Researcher: The target is a polyketide cyclase from Vitiosangium sp., with this sequence: MSFQTCPTDIFEASAEHIWELLTTPRLYEEWVDARLLNGPERPLVAGDRLILGAGPGHRLKVVFDVLRLVPKEEVVLDVRLPFGVANHEVLRITPLGPRRCRVTYN

The starting design is an 85-residue minibinder: QDSSGFTLGSIFIPLLLVSASNKKLPFIEIVKFKSEENAKGFKDLVEAIVKSLNKKKYKASVEGFISKDKDGNYVLEQYISIEKR

Co-folded model of the target and the binder:
Amino acid sequence: MSFQTCPTDIFEASAEHIWELLTTPRLYEEWVDARLLNGPERPLVAGDRLILGAGPGHRLKVVFDVLRLVPKEEVVLDVRLPFGVANHEVLRITPLGPRRCRVTYN
Amino acid sequence: QDSSGFTLGSIFIPLLLVSASNKKLPFIEIVKFKSEENAKGFKDLVEAIVKSLNKKKYKASVEGFISKDKDGNYVLEQYISIEKR
């Protein structure tokens, strides 16, 4: 049985801005409490791998594999966490106006 | 698969929403494990991440529960809330 428990929601930001935040690892520490431990700081391309440090002291390792990018529309990732947890994440961005968009996932 | 929502990948949307607007974002994650040890470990991991977020930038909380289903799986349900301070 699958659940959709996180709201797909409307952002008061352009699709371009949301895309930049999602795909530019250099920016993650500013809005995600996570440090880039290994991987490119430049905007992502398909095939990139990131290792992020999360949690206290950024010691908890999370691995992102970037599978597919459709500019300003879609990000597909495989995410691996400790304790055997793995997620396949599909994020989609739909513009709703010059300063508004909708982001959905899974 | 779809029940395993709380990760850095899974929290991108909540954090973006909170960062771009001043919204409180409650959500529920459900993850199944074959091992009680792994369920407890992941529960502790998520609590550590949420505690780390619950600082100057964010107000964040989590409450998690582990139960056993009829197939013998250990089901972790986590109720998470994130809000910009």
């Amino acid at each position: 049985m699958s659940f959709q428990t996180c709201p797909t929601d409307i952002f008061e930001a352009s699709a371009e801005h949301i895309w930049e935040l999602l795909t530019t690892p250099r920016l993650y520490e500013e809005w995600v409490d996570a440090r880039l431990l290994n991987g490119p700081e430049r905007p992502l391309v398909a095939g990139d791998r990131l290792i992020l440090g999360a949690g206290p002291g950024h010691r908890l390792k999370v691995v992102f594999d970037v599978l597919r990018l459709v500019p300003k529309e879609e990000v597909v990732l495989d995410v691996r966490l400790p304790f055997g947890v793995a997620n396949h994440e599909v994020l989609r961005i739909t513009p709703l106006g010059p300063r508004r968009c909708r982001v959905t996932y899974n | 698969q779809d029940s395993s929502g709380f990760t850095l990948g899974s929290i991108f949307i909540p954090l973006l929403l909170v960062s771009a607007s001043n919204k409180k974002l409650p959500f529920i994650e459900i993850v199944k494990f074959k091992s009680e040890e792994n369920a407890k470990g992941f529960k502790d991991l998520v609590e550590a991440i949420v505690k780390s977020l619950n600082k100057k930038k964010y107000k964040a909380s989590v409450e998690g529960f582990i139960s056993k289903d009829k197939d013998g799986n250990y089901v972790l349900e986590q109720y998470i809330s994130i809000e910009k301070r």

How does it sit?

Modeller: All structures and binding effects here are computed, with no experimental measurements behind them. The binder's first helix lays F12, I13, L15 and L16 against a hydrophobic surface that includes target F11, L22, W31 and F64. On its second helix, F42 and L45 cover target L81, P82 and F83, while S52 hydrogen-bonds to target D33.

Researcher: Taking that as the parent sequence, what do L15→D and L45→M do?

Modeller: They are predicted to be harmless, and the parent stays. In a shifted pose, D15 gives up leucine's packing on target W31 and V32. M45, in the second helix, keeps target P82 and F83 and adds L60, which may compensate.

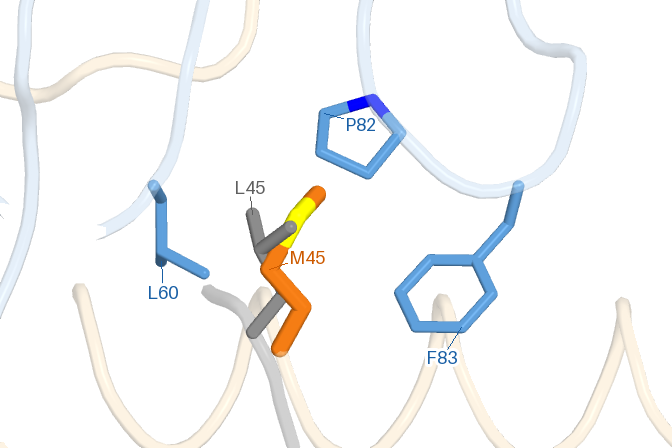
Binder L45→M beside target L60, P82 and F83, with the old side chain gray, the new orange and target residues blue. These views use one predicted model apiece and draw its polar contacts as dashes; only those that persist from model to model count as bonds in the text.

Researcher: What about D2→E, L8→F and F33→N?

Modeller: Predicted binding is reduced. Loop residue L8 rests against target L52, A54, V62 and F64, whereas the bulkier F8 only grazes the target. Strand residue 33 loses its packing on target V85, and position 2 remains free. Either hydrophobic loss could be responsible.

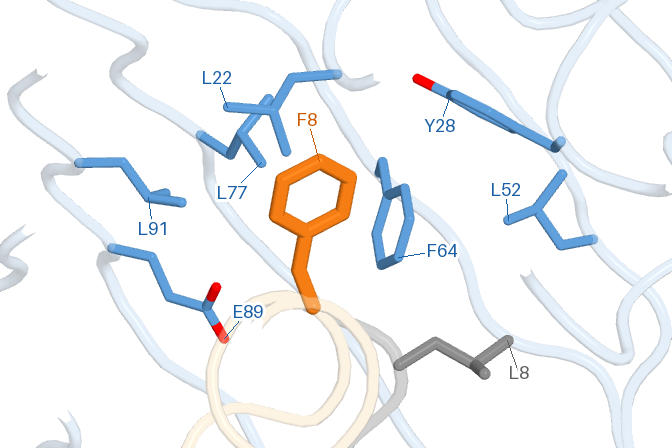
Binder L8→F with target Y28, L52, F64 and E89.

Researcher: And L15→Q, P26→D and S52→N?

Modeller: Predicted binding is stronger, so this mutant becomes the parent sequence. Q15 keeps contact with target V32, and its amide hydrogen-bonds to the backbone of target D33. N52 retains the bond to that aspartate and touches target P56, while D26, in the first strand, meets target F3. The pose also shifts, so no single substitution can take the credit.

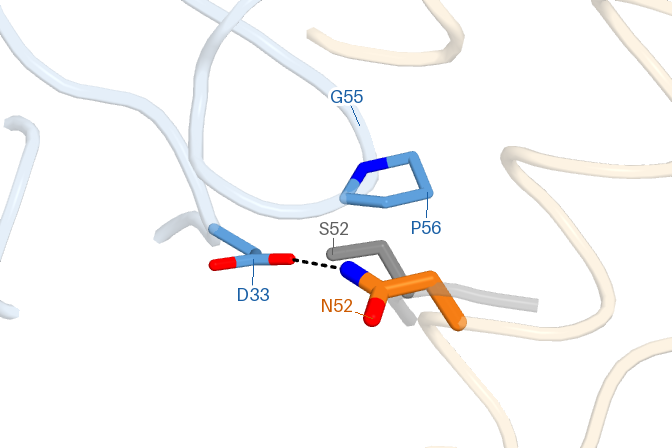
Binder S52→N with target D33, G55 and P56.

Researcher: How do F42→R, K57→R and S81→A fare?

Modeller: They are predicted to be very harmful, leaving no reliable placement for the binder. In the parent, loop residue K57 bonds to the backbone of target E30, and S81 is peripheral. I suspect R42, which puts a charge where phenylalanine covers hydrophobic target L81, F83 and V85.

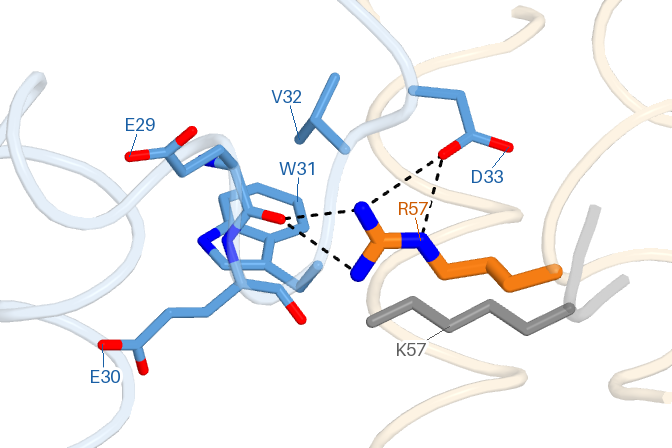
Binder K57→R near target E30 and W31.

Researcher: What happens with Q15→P and D26→I?

Modeller: The mutant is inferior by the score. Proline cannot donate the hydrogen bond to target D33 and may distort the first helix, where binder S19 also loses its bond to target W31. I26 drops the contact with target F3.

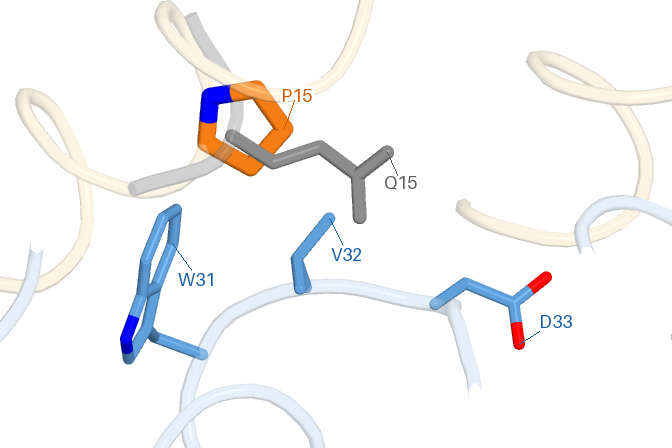
Binder Q15→P with target W31, V32 and D33.

Researcher: And T7→V, Q15→D and L16→A?

Modeller: Predicted binding is much weaker. The pose moves, and loop residue 7 loosens from target N87. D15 loses the bond to target D33, plausibly because two carboxylates repel. The small A16 touches target W31 but gives up leucine's reach to L21 and L22.

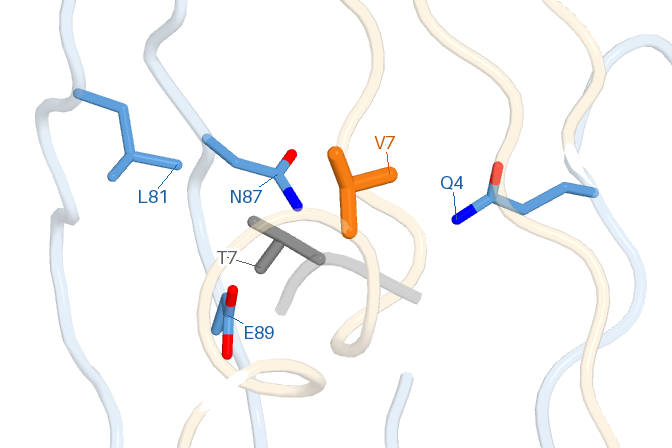
Binder T7→V near target N87 and E89.

Researcher: What if T7→V comes with D26→P?

Modeller: That pair is predicted to be harmful. V7 trades polar target N87 for V85, and P26 no longer meets target F3. Both proline and isoleucine at 26 lose that contact, though neither appears as a lone substitution.

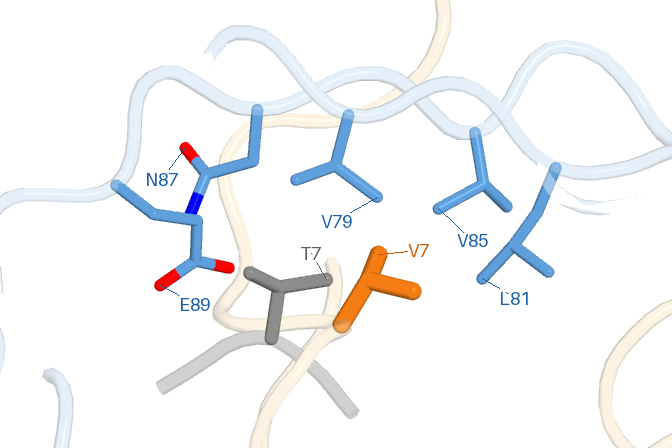
Binder T7→V with target V85 and N87.

Researcher: What about F6→L, L16→E and N38→H?

Modeller: Predicted binding is greatly reduced, and the pose becomes uncertain. In the parent, loop residue F6 lies against target P7 and Y105, while N38 just brushes target F83. E16 is a likely culprit, since a charge is poorly suited to target L21 and L22.

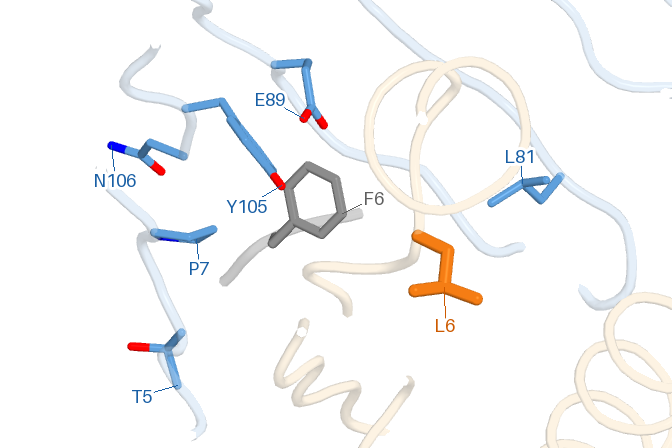
Binder F6→L near target P7 and Y105, with the mutant laid onto the parent's pose.

Researcher: And D2→E, L8→S and K24→P?

Modeller: This mutant is superior by the score and becomes the parent sequence. All three are loop positions with little target contact before or after; L8 has already lost its original packing. Binder L16 gains target I18, but the contacts don't really explain the result.

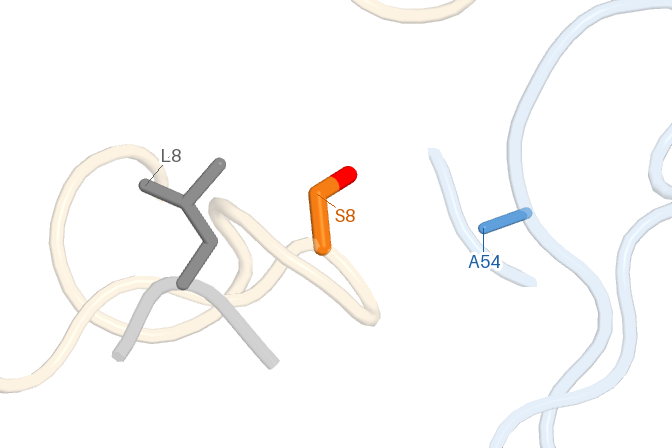
Binder L8→S near target A54, with the old binder laid onto the new pose.

Researcher: What do L16→Y and L17→Y do in the first helix?

Modeller: Predicted binding is weaker. Y17 adds a hydrogen bond to the backbone of target V103, but both positions lose target I18, and Y16 also loses target L21. The pose shifts, suggesting that the larger rings fit this hydrophobic surface less well.

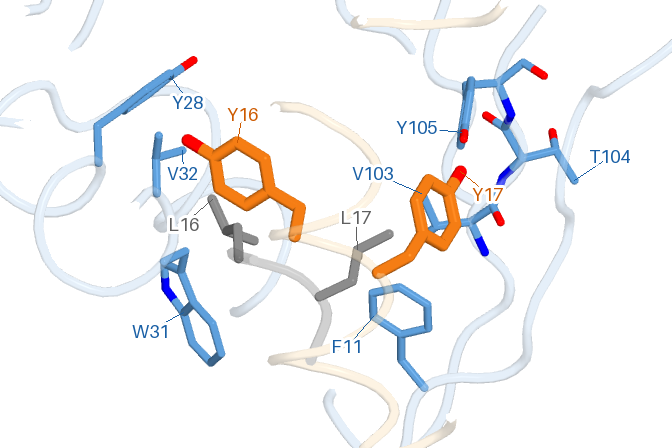
Binder L16→Y and L17→Y with target F11, W31, V103 and Y105.

Researcher: How about Q1→S, I13→V and F33→Y?

Modeller: The mutant is far inferior by the score. Position 1 stays free, V13 still meets target L91 and Y105, and Y33 still meets target V85, so the contacts explain little. The shorter valine may fill its space less well, and the pose does move.

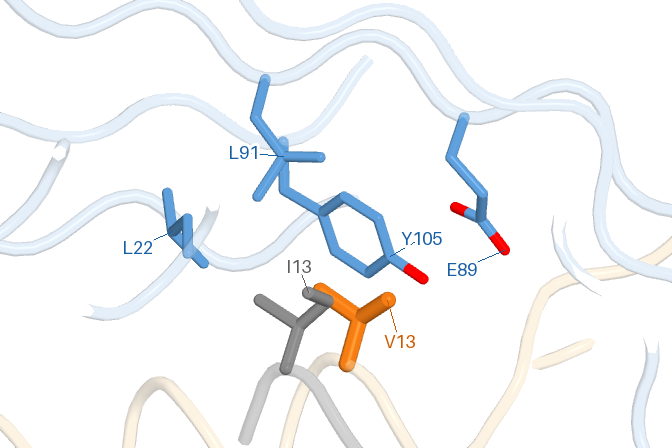
Binder I13→V with target L91 and Y105.

Researcher: And G5→V, G9→L and N52→V?

Modeller: They are predicted to be very harmful. V52 stays against target G55 and P56, but its side chain cannot hydrogen-bond to target D33. Replacing the two glycines adds no firm contact and may restrict the loop leading into the first helix.

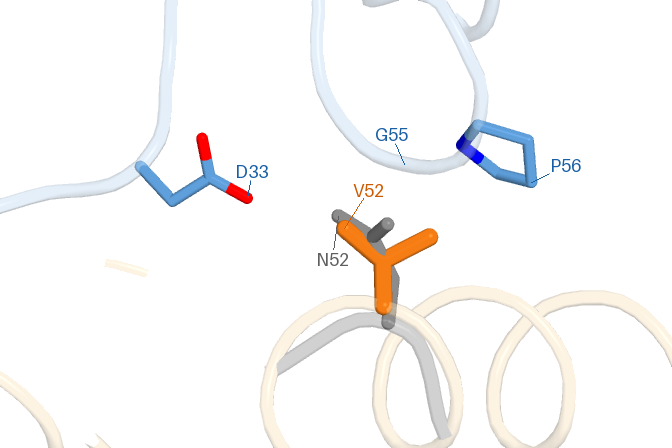
Binder N52→V with target D33, G55 and P56.

Researcher: What comes of S3→G and A48→S?

Modeller: Predicted binding is improved, making this the parent sequence. The flexible G3 lightly touches target F83 through A86, and S48 in the second helix settles against target P56. As the pose shifts, binder S10 gains a backbone hydrogen bond to target E89, and binder F12 trades target Y28 and L52 for A54 and V62. Either substitution could drive this.

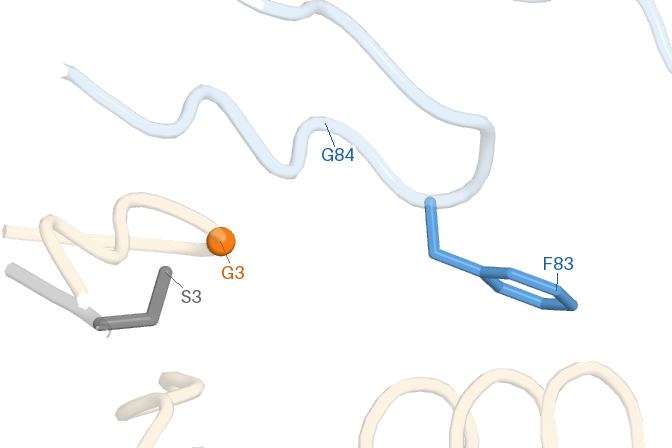
Binder S3→G near target F83 and G84, with the old binder laid onto the new pose.

Researcher: What about Q15→F, S48→D and Y58→K?

Modeller: Predicted binding is much weaker. The pose changes and all three positions lose steady contact. That removes Q15's bond to the backbone of target D33, strand residue Y58's bond to the backbone of target W31, and S48's packing on target P56. These polar attachments probably help hold the binder in place.

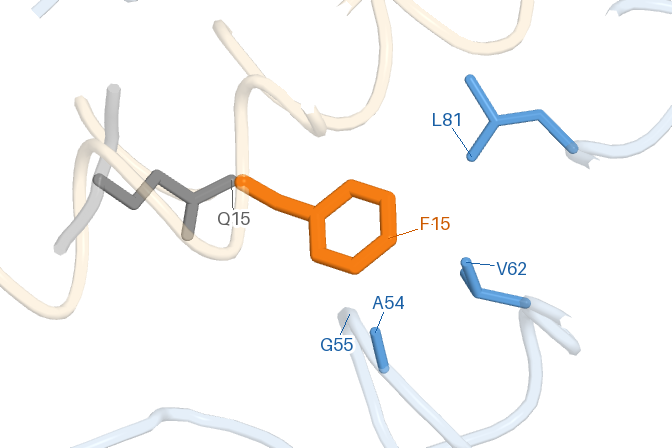
Binder Q15→F near target A54 and G55, with the old binder laid onto the new pose.

Researcher: And F12→I, Q15→M and I49→K?

Modeller: Predicted binding is sharply reduced. I12 keeps target V62 and F64 and gains A34 and L52, but loses the ring's contacts with V32, A54 and L81. M15 preserves packing on target V32 without the hydrogen bond. In the second helix, charged K49 abandons hydrophobic target L60. Any of these could contribute.

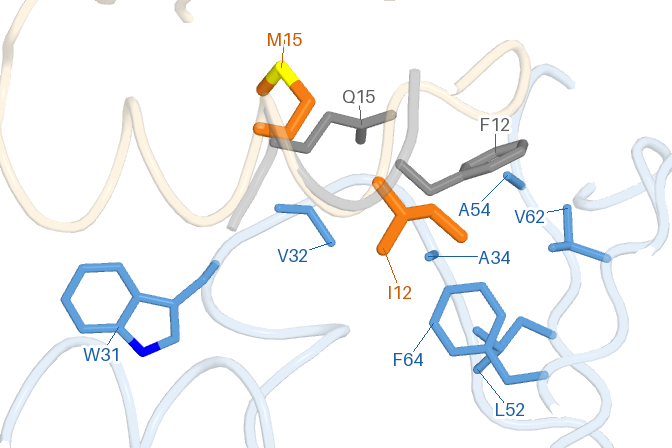
Binder F12→I and Q15→M with target V32, A54, V62 and F64.

Researcher: What do F6→Y, L16→V and L45→M do?

Modeller: Predicted binding is essentially unchanged, so the parent stays. Y6 gains target T5, V16 swaps target Y28 and V32 for L21 and L22, and M45 keeps leucine's partners. Positions 16 and 45 both remain hydrophobic, which probably explains the tolerance.

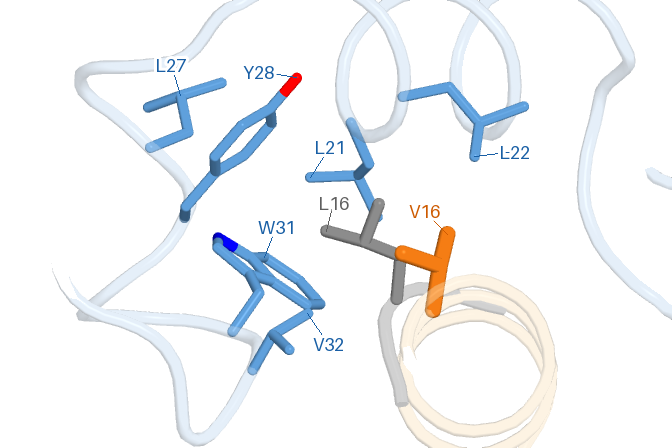
Binder L16→V with target L21, L22, Y28 and V32.

Researcher: And just L16→V with L45→M?

Modeller: They are predicted to be harmless, and again the parent stays. V16 makes the same swap, and M45 still covers target L60, P82 and F83. The similar outcome suggests that the tyrosine at binder position 6 adds little.

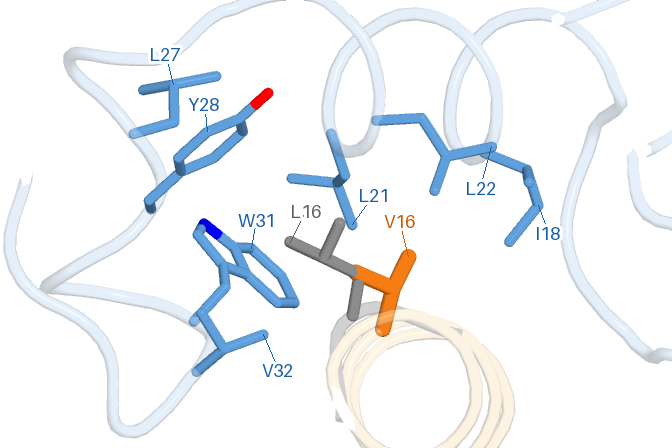
Binder L16→V among target I18, L21, L22 and W31.

Researcher: Which design is best overall?

Modeller: The one carrying D2→E, S3→G, L8→S, L15→Q, K24→P, P26→D, A48→S and S52→N. It has a confidently modelled interface and much stronger predicted binding than the start.

Its sequence is: QEGSGFTSGSIFIPQLLVSASNKPLDFIEIVKFKSEENAKGFKDLVESIVKNLNKKKYKASVEGFISKDKDGNYVLEQYISIEKR

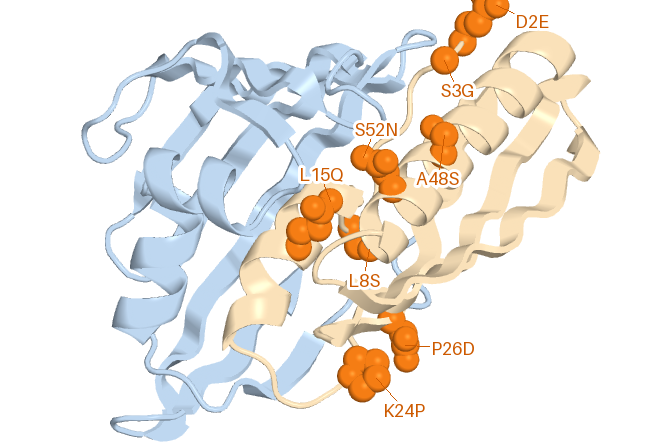
The final complex, with the target pale blue, the binder pale orange and side chains that differ from the start as orange spheres.

Researcher: So what does this target want from a binder?

Modeller: The predictions favor two hydrophobic patches. The binder's first helix supplies F12, I13, L16 and L17 to the surface around target F11, Y28, V32, F64 and Y105. Its second helix supplies F42, L45 and I49 to target L60 and the stretch from L81 to V85. Valine at 16 and methionine at 45 appear tolerated.

Around those patches, they favor hydrogen-bond donors: binder Q15 and N52 for target D33, and binder K57 and Y58 for the backbone of target E30 and W31. Small residues suit the binder's opening loop.

They disfavor mutants with charges at binder 16, 42 or 49, tyrosines at 16 and 17, smaller side chains at 12 or 13, or nonpolar replacements for Q15 and N52. Because the substitutions come in groups, each of these preferences is an inference.